Target, the twitching motility protein PilT from Rickettsiales: MKAVFDTNILIDYLSGNLLTYKELKLYKNPQISIITKMEILVGASKDNQEMIREFLDNFTIINLNEEIAEVTVGIRKEHKIKLPDAIIWATAKYSNSLLITRNTKDFPAQAPDIKIPYNI

Starting nanobody, numbered sequentially: EVQLVESGGGLVQPGGSLTLSCAASGSLKGILEIAWYRQAPGKKRELVAGINFLGVTGYMDSVKGRFTISRDNAKNSVYLQMNSLRAEDTAVYYCAATRPGITSDIEYWGQGTLVTVSS

All structures and effects on binding are computed predictions rather than measurements.

## Candidate 1

Problem: In the binder's CDR3, S104 rests against target K28, while D105 has no steady contact. What does S104->I/D105->Q do?

Solution: The modelled interface improves, and both mutations are kept. I104 leaves target K28, Q105 meets target K25, and binder L32 gains contacts with target Y13 and F55. Neither mutation can be credited alone.

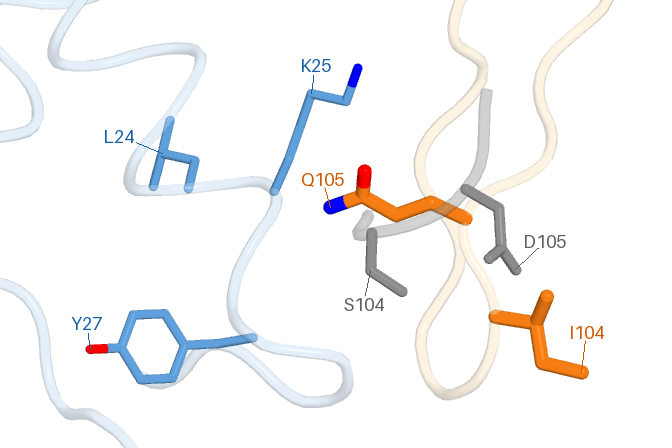
S104->I/D105->Q near target L24, K25 and Y27, with old side chains gray, new ones orange and target residues blue. In every panel, a dashed line is a polar contact in that particular model; the discussion ignores those that don't recur across predictions.

## Candidate 2

Problem: A35 in CDR1 grazes target Y21, and F53 in CDR2 nestles among target Y13, L14, M51, I52 and F55. How does A35->G/F53->R compare with the best design so far?

Solution: The pair is predicted to be very harmful and is dropped. No reliable pose emerges. Burying a charge in a hydrophobic patch is a plausible cause, though glycine may contribute.

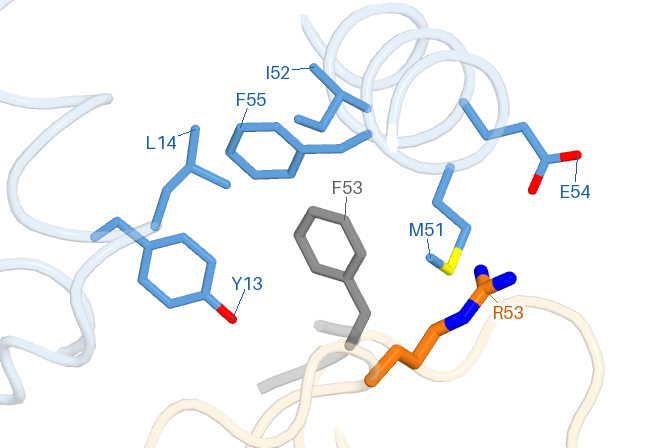
F53->R overlaid on the earlier pose, near target Y13, L14, M51 and F55.

## Candidate 3

Problem: E33 in CDR1 hydrogen-bonds to target Y13 and touches Y21, while binder Q105 lies against target K25. What follows from E33->L/Q105->P?

Solution: The modelled interface deteriorates, so neither stays. L33 contacts target L18 and Y21, but P105 has no steady partner, and framework Y37 loses its hydrogen bond to target K25. Leucine's packing may not repay the combined losses.

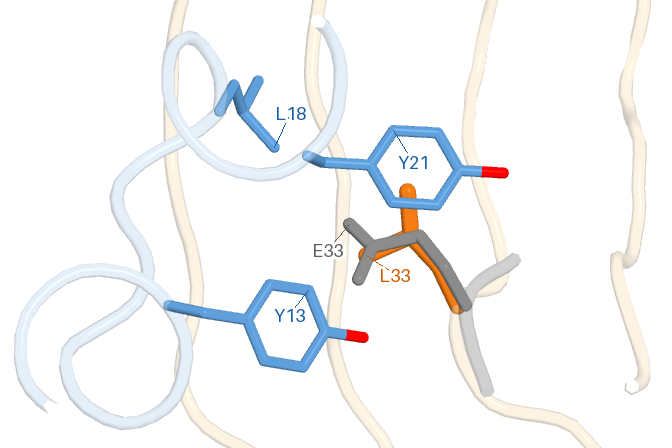
E33->L beside target Y13, L18 and Y21.

## Candidate 4

Problem: G58 in CDR2 lightly touches target G16 and L18. What is expected of G58->E?

Solution: It is predicted to be very harmful and is discarded. The binder cannot be placed with confidence, perhaps because a long, charged side chain has no room here.

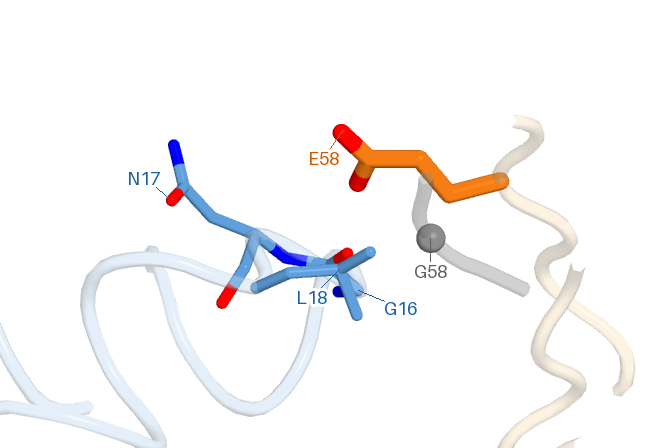
G58->E beside target G16, N17 and L18.

## Candidate 5

Problem: In CDR2, L54 contacts target L14, N48, M51 and I52, and V56 touches target S15. How does L54->H/V56->S fare?

Solution: The modelled interface deteriorates sharply, and the pair is dropped. Both new residues hydrogen-bond to the backbone of target L14, while binder N52 loses its own bond there. Polar contacts seem a poor exchange for leucine's packing.

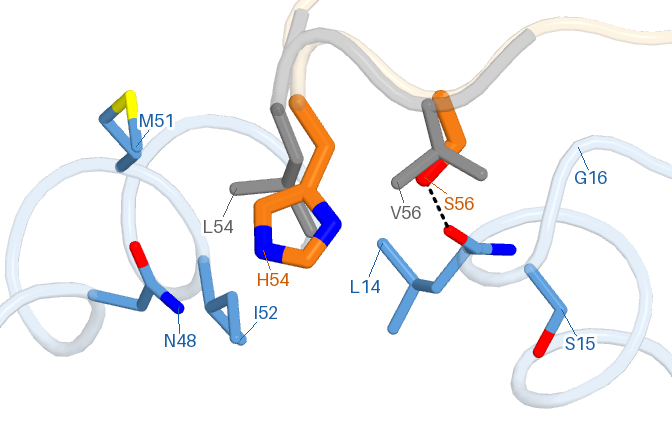
L54->H/V56->S near target L14, S15, N48 and M51.

## Candidate 6

Problem: Binder E33 bonds to target Y13 and touches Y21, while I102 in CDR3 brushes target K28 and N29. What about E33->L/I102->P?

Solution: The pair is predicted to be harmless, but brings no gain and is not kept. L33 again meets target L18 and Y21, and P102 has no lasting contact. Hydrophobic packing may offset the lost bond, which suggests Q105->P was the liability in candidate 3.

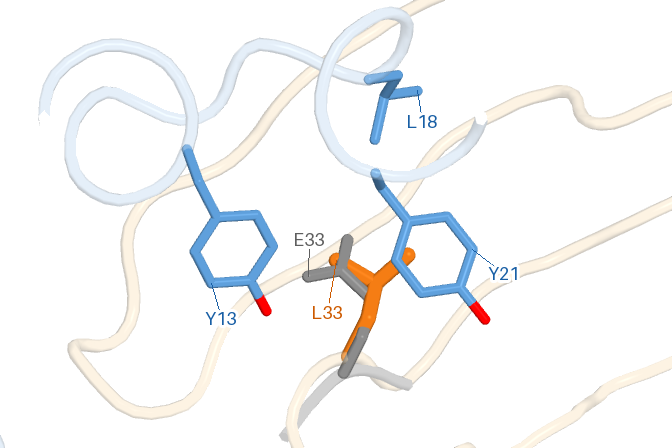
E33->L with target Y13, L18 and Y21.

## Candidate 7

Problem: G50 in CDR2 skims target L18, and G101 in CDR3 skims target K28. What does G50->D/G101->E do?

Solution: It is predicted to be very harmful and is set aside. With no dependable pose, the cause is uncertain: aspartate may crowd target L18, or either loop may need glycine's flexibility.

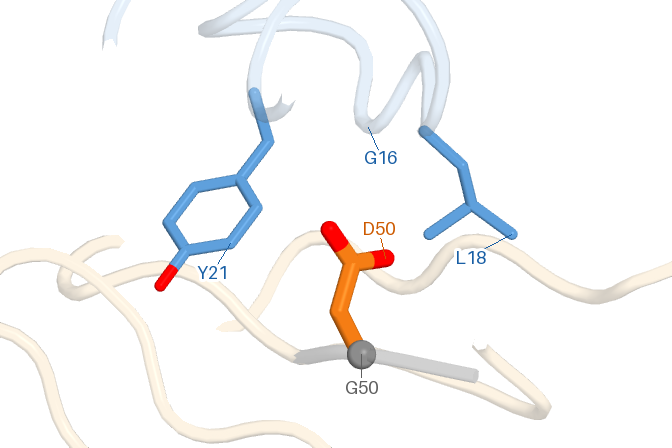
G50->D near target G16, L18 and Y21.

## Candidate 8

Problem: L32 in CDR1 lies against target Y13 and F55, and its backbone hydrogen-bonds to that tyrosine. How does L32->R fare?

Solution: The modelled interface deteriorates, so leucine stays. R32 forms a salt bridge with target E54 but gives up both aromatic partners, which probably matter more.

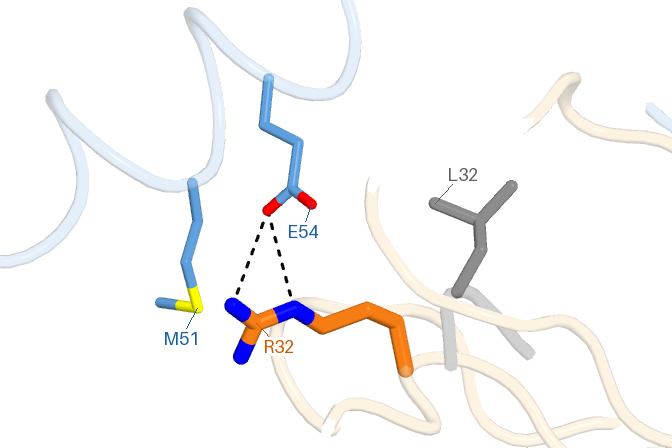
L32->R near target M51 and E54, with the old binder overlaid on the new pose.

## Candidate 9

Problem: Binder L54 sits against target L14, N48, M51 and I52, and binder I102 grazes target K28 and N29. What follows from L54->Q/I102->D?

Solution: This pair is predicted to be harmful and is dropped. Q54 touches target M51 and bonds to the L14 backbone, which binder N52 releases. D102 has no steady contact. As with histidine, reduced hydrophobic packing at position 54 is a likely cost.

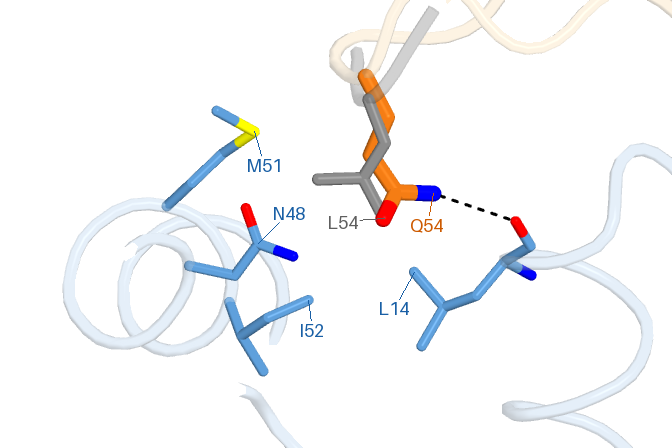
L54->Q among target L14, N48, M51 and I52.

## Candidate 10

Problem: Binder L32 contacts target Y13 and F55. What happens with L32->D?

Solution: The modelled interface deteriorates, and leucine is retained. D32 holds no stable contact. Since both charges fare poorly here, these aromatic rings appear to prefer a nonpolar neighbor.

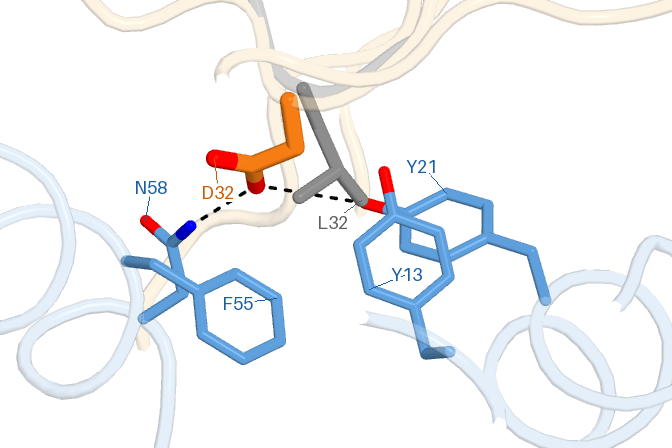
L32->D near target Y13, Y21, F55 and N58.

## Candidate 11

Problem: Binder E33 engages target Y13 and Y21, and binder Q105 touches target K25. How does E33->R/Q105->W compare?

Solution: It is predicted to be very harmful, and neither mutation stays. W105 bonds to the backbone of target L24 and contacts K25 and P30. However, R33 loses the bond to target Y13, and framework contacts with target Y21, K22 and K25 disappear. A long cation may fit badly near these lysines, though its effect is not isolated.

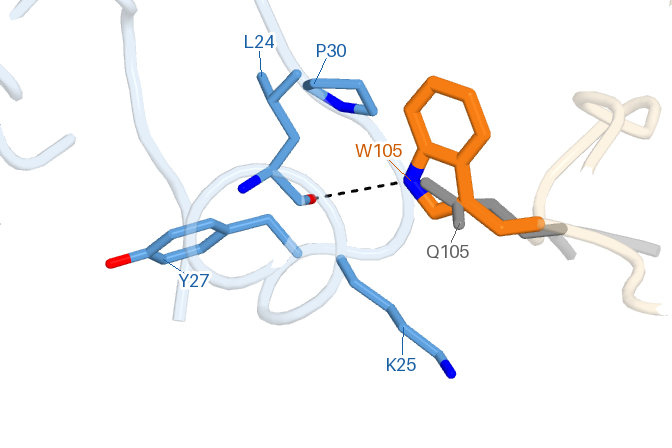
Q105->W beside target L24, K25, Y27 and P30.

## Candidate 12

Problem: P100 in CDR3 just reaches target N58. What does P100->R do?

Solution: The modelled interface improves, making this the best design so far. R100 still only grazes target N58, so its own contacts do not explain the gain. Binder T98 and E107 now engage target K25 as binder Y37 lets go, so removing proline may let the loop settle differently.

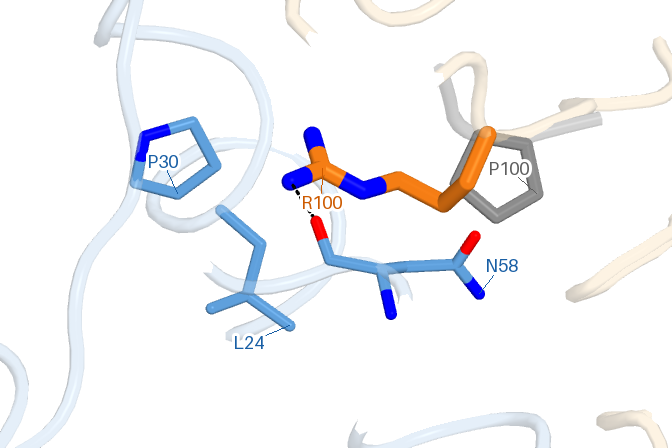
P100->R near target L24, P30 and N58.

## Candidate 13

Problem: Binder E33 now bonds to target Y13, lies against Y13 and Y21, and forms a salt bridge with K25. What is expected of E33->Y?

Solution: The modelled interface deteriorates greatly, so glutamate stays. Y33 touches target Y13, L18 and Y21 but makes neither polar interaction. Because leucine is tolerated in candidate 6, bulk probably adds to the cost.

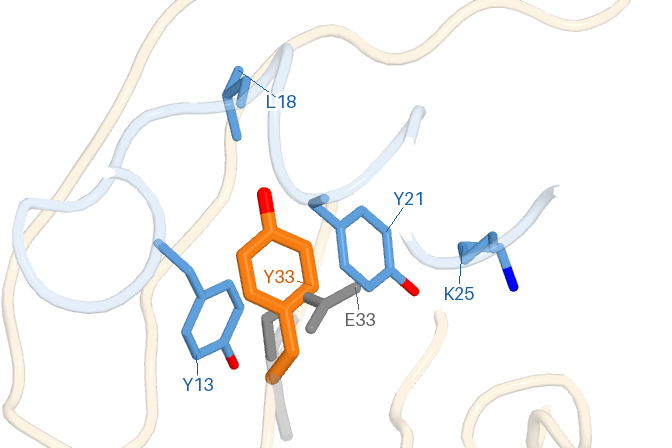
E33->Y among target Y13, L18, Y21 and K25.

## Candidate 14

Problem: I104 in CDR3 has no steady target partner. What follows from I104->E?

Solution: The modelled interface is essentially unchanged, and isoleucine remains. E104 makes a backbone-to-backbone hydrogen bond with target K28, and binder Y37 and R100 also gain bonds. These contacts do not explain the lack of benefit.

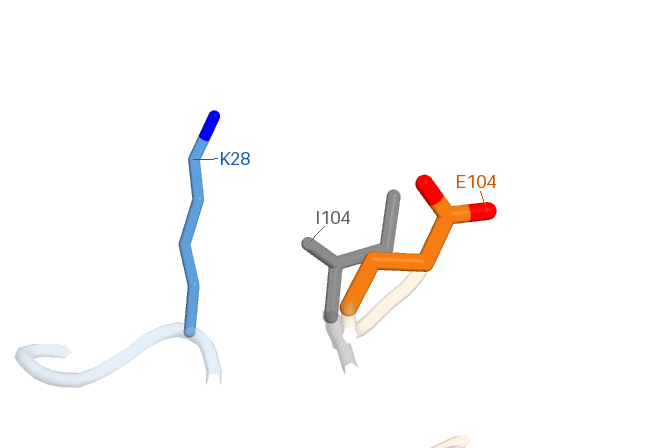
I104->E beside target K28.

## Candidate 15

Problem: N52 in CDR2 hydrogen-bonds to the backbone of target Y13 and L14, and also leans on that tyrosine. How does N52->T fare?

Solution: It is predicted to be very harmful and is discarded. T52 only brushes target Y13, and binder L32, F53 and L54 each lose a contact. Threonine is probably too short to make the bonds that hold this region in place.

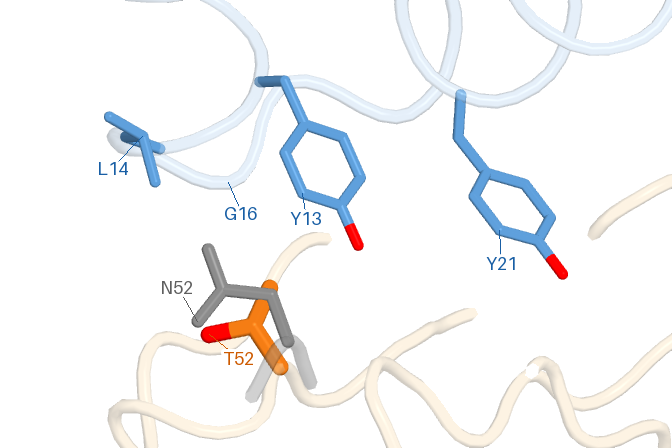
N52->T near target Y13, L14, G16 and Y21.

## Candidate 16

Problem: Binder L54 contacts target L14, N48, M51 and I52, while binder G58 skims target G16 and L18. What does L54->V/G58->V do?

Solution: The modelled interface deteriorates severely, and both are dropped. V54 scarcely reaches target L14, V58 presses on target G16, N17 and L18, and binder N52 loses both bonds to the target backbone. Shorter reach at 54 and added bulk at 58 may together unseat CDR2.

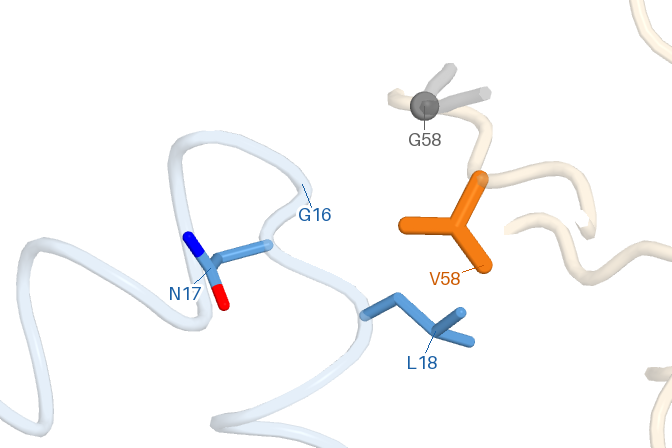
G58->V against target G16, N17 and L18.

## Candidate 17

Problem: In CDR3, T98 touches and hydrogen-bonds to target K25, and I102 grazes target N58. What comes of T98->W/I102->P?

Solution: The pair is predicted to be helpful and is kept. W98 spreads across target Y13, Y21, L24 and K25, and P102 rests on target N58. Binder Y37 gains bonds to target Y21 and K25, and binder R100 to the backbone of target Y27. The broad indole ring plausibly supplies much of the gain, although it is never tested alone.

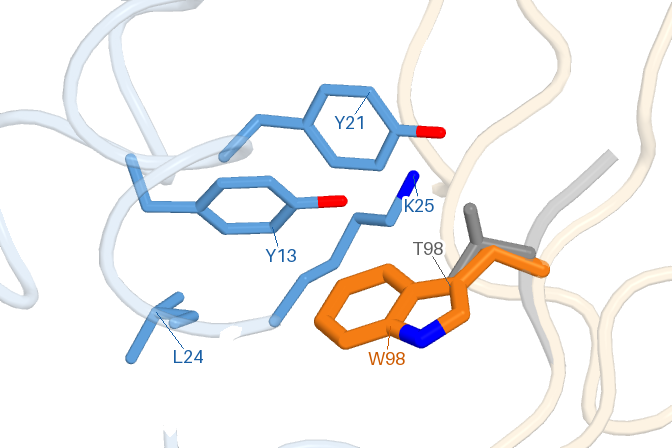
T98->W against target Y13, Y21, L24 and K25.

## What the predictions favor

Candidate 17 is the best overall. It carries T98->W/P100->R/I102->P/S104->I/D105->Q, and its confidently modelled interface improves greatly on the start.

Final sequence: EVQLVESGGGLVQPGGSLTLSCAASGSLKGILEIAWYRQAPGKKRELVAGINFLGVTGYMDSVKGRFTISRDNAKNSVYLQMNSLRAEDTAVYYCAAWRRGPTIQIEYWGQGTLVTVSS

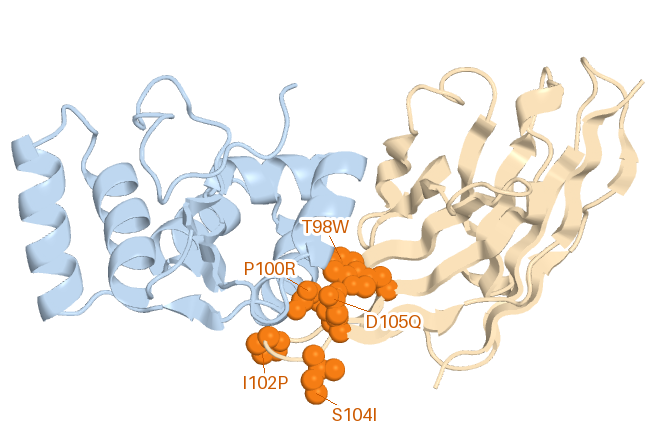
The final complex, with the target pale blue, the binder pale orange and side chains that differ from the start as orange spheres.

The predictions favor hydrophobic side chains at binder positions 32, 53 and 54, here leucine, phenylalanine and leucine, covering target Y13, L14, M51 and F55. Beside them, binder N52 appears to anchor CDR2 to the target backbone. Position 33 suits glutamate and, in one pairing, accepts leucine.

In CDR3, the favored combination has a large aromatic at 98 facing target Y13, Y21, L24 and K25, with arginine at 100, proline at 102 and glutamine at 105. Position 104 is more permissive. Binder Y37 and E107 supply polar partners for target Y21 and K25.

The predictions argue against charge at binder position 32, tyrosine at 33, threonine at 52 and glutamate in place of G58. Paired mutations also suggest avoiding arginine at 33 or 53, polar or shorter residues at 54, and added bulk at 50 or 58. In these models, a new hydrogen bond or salt bridge does not make up for lost packing on the target's hydrophobic patch.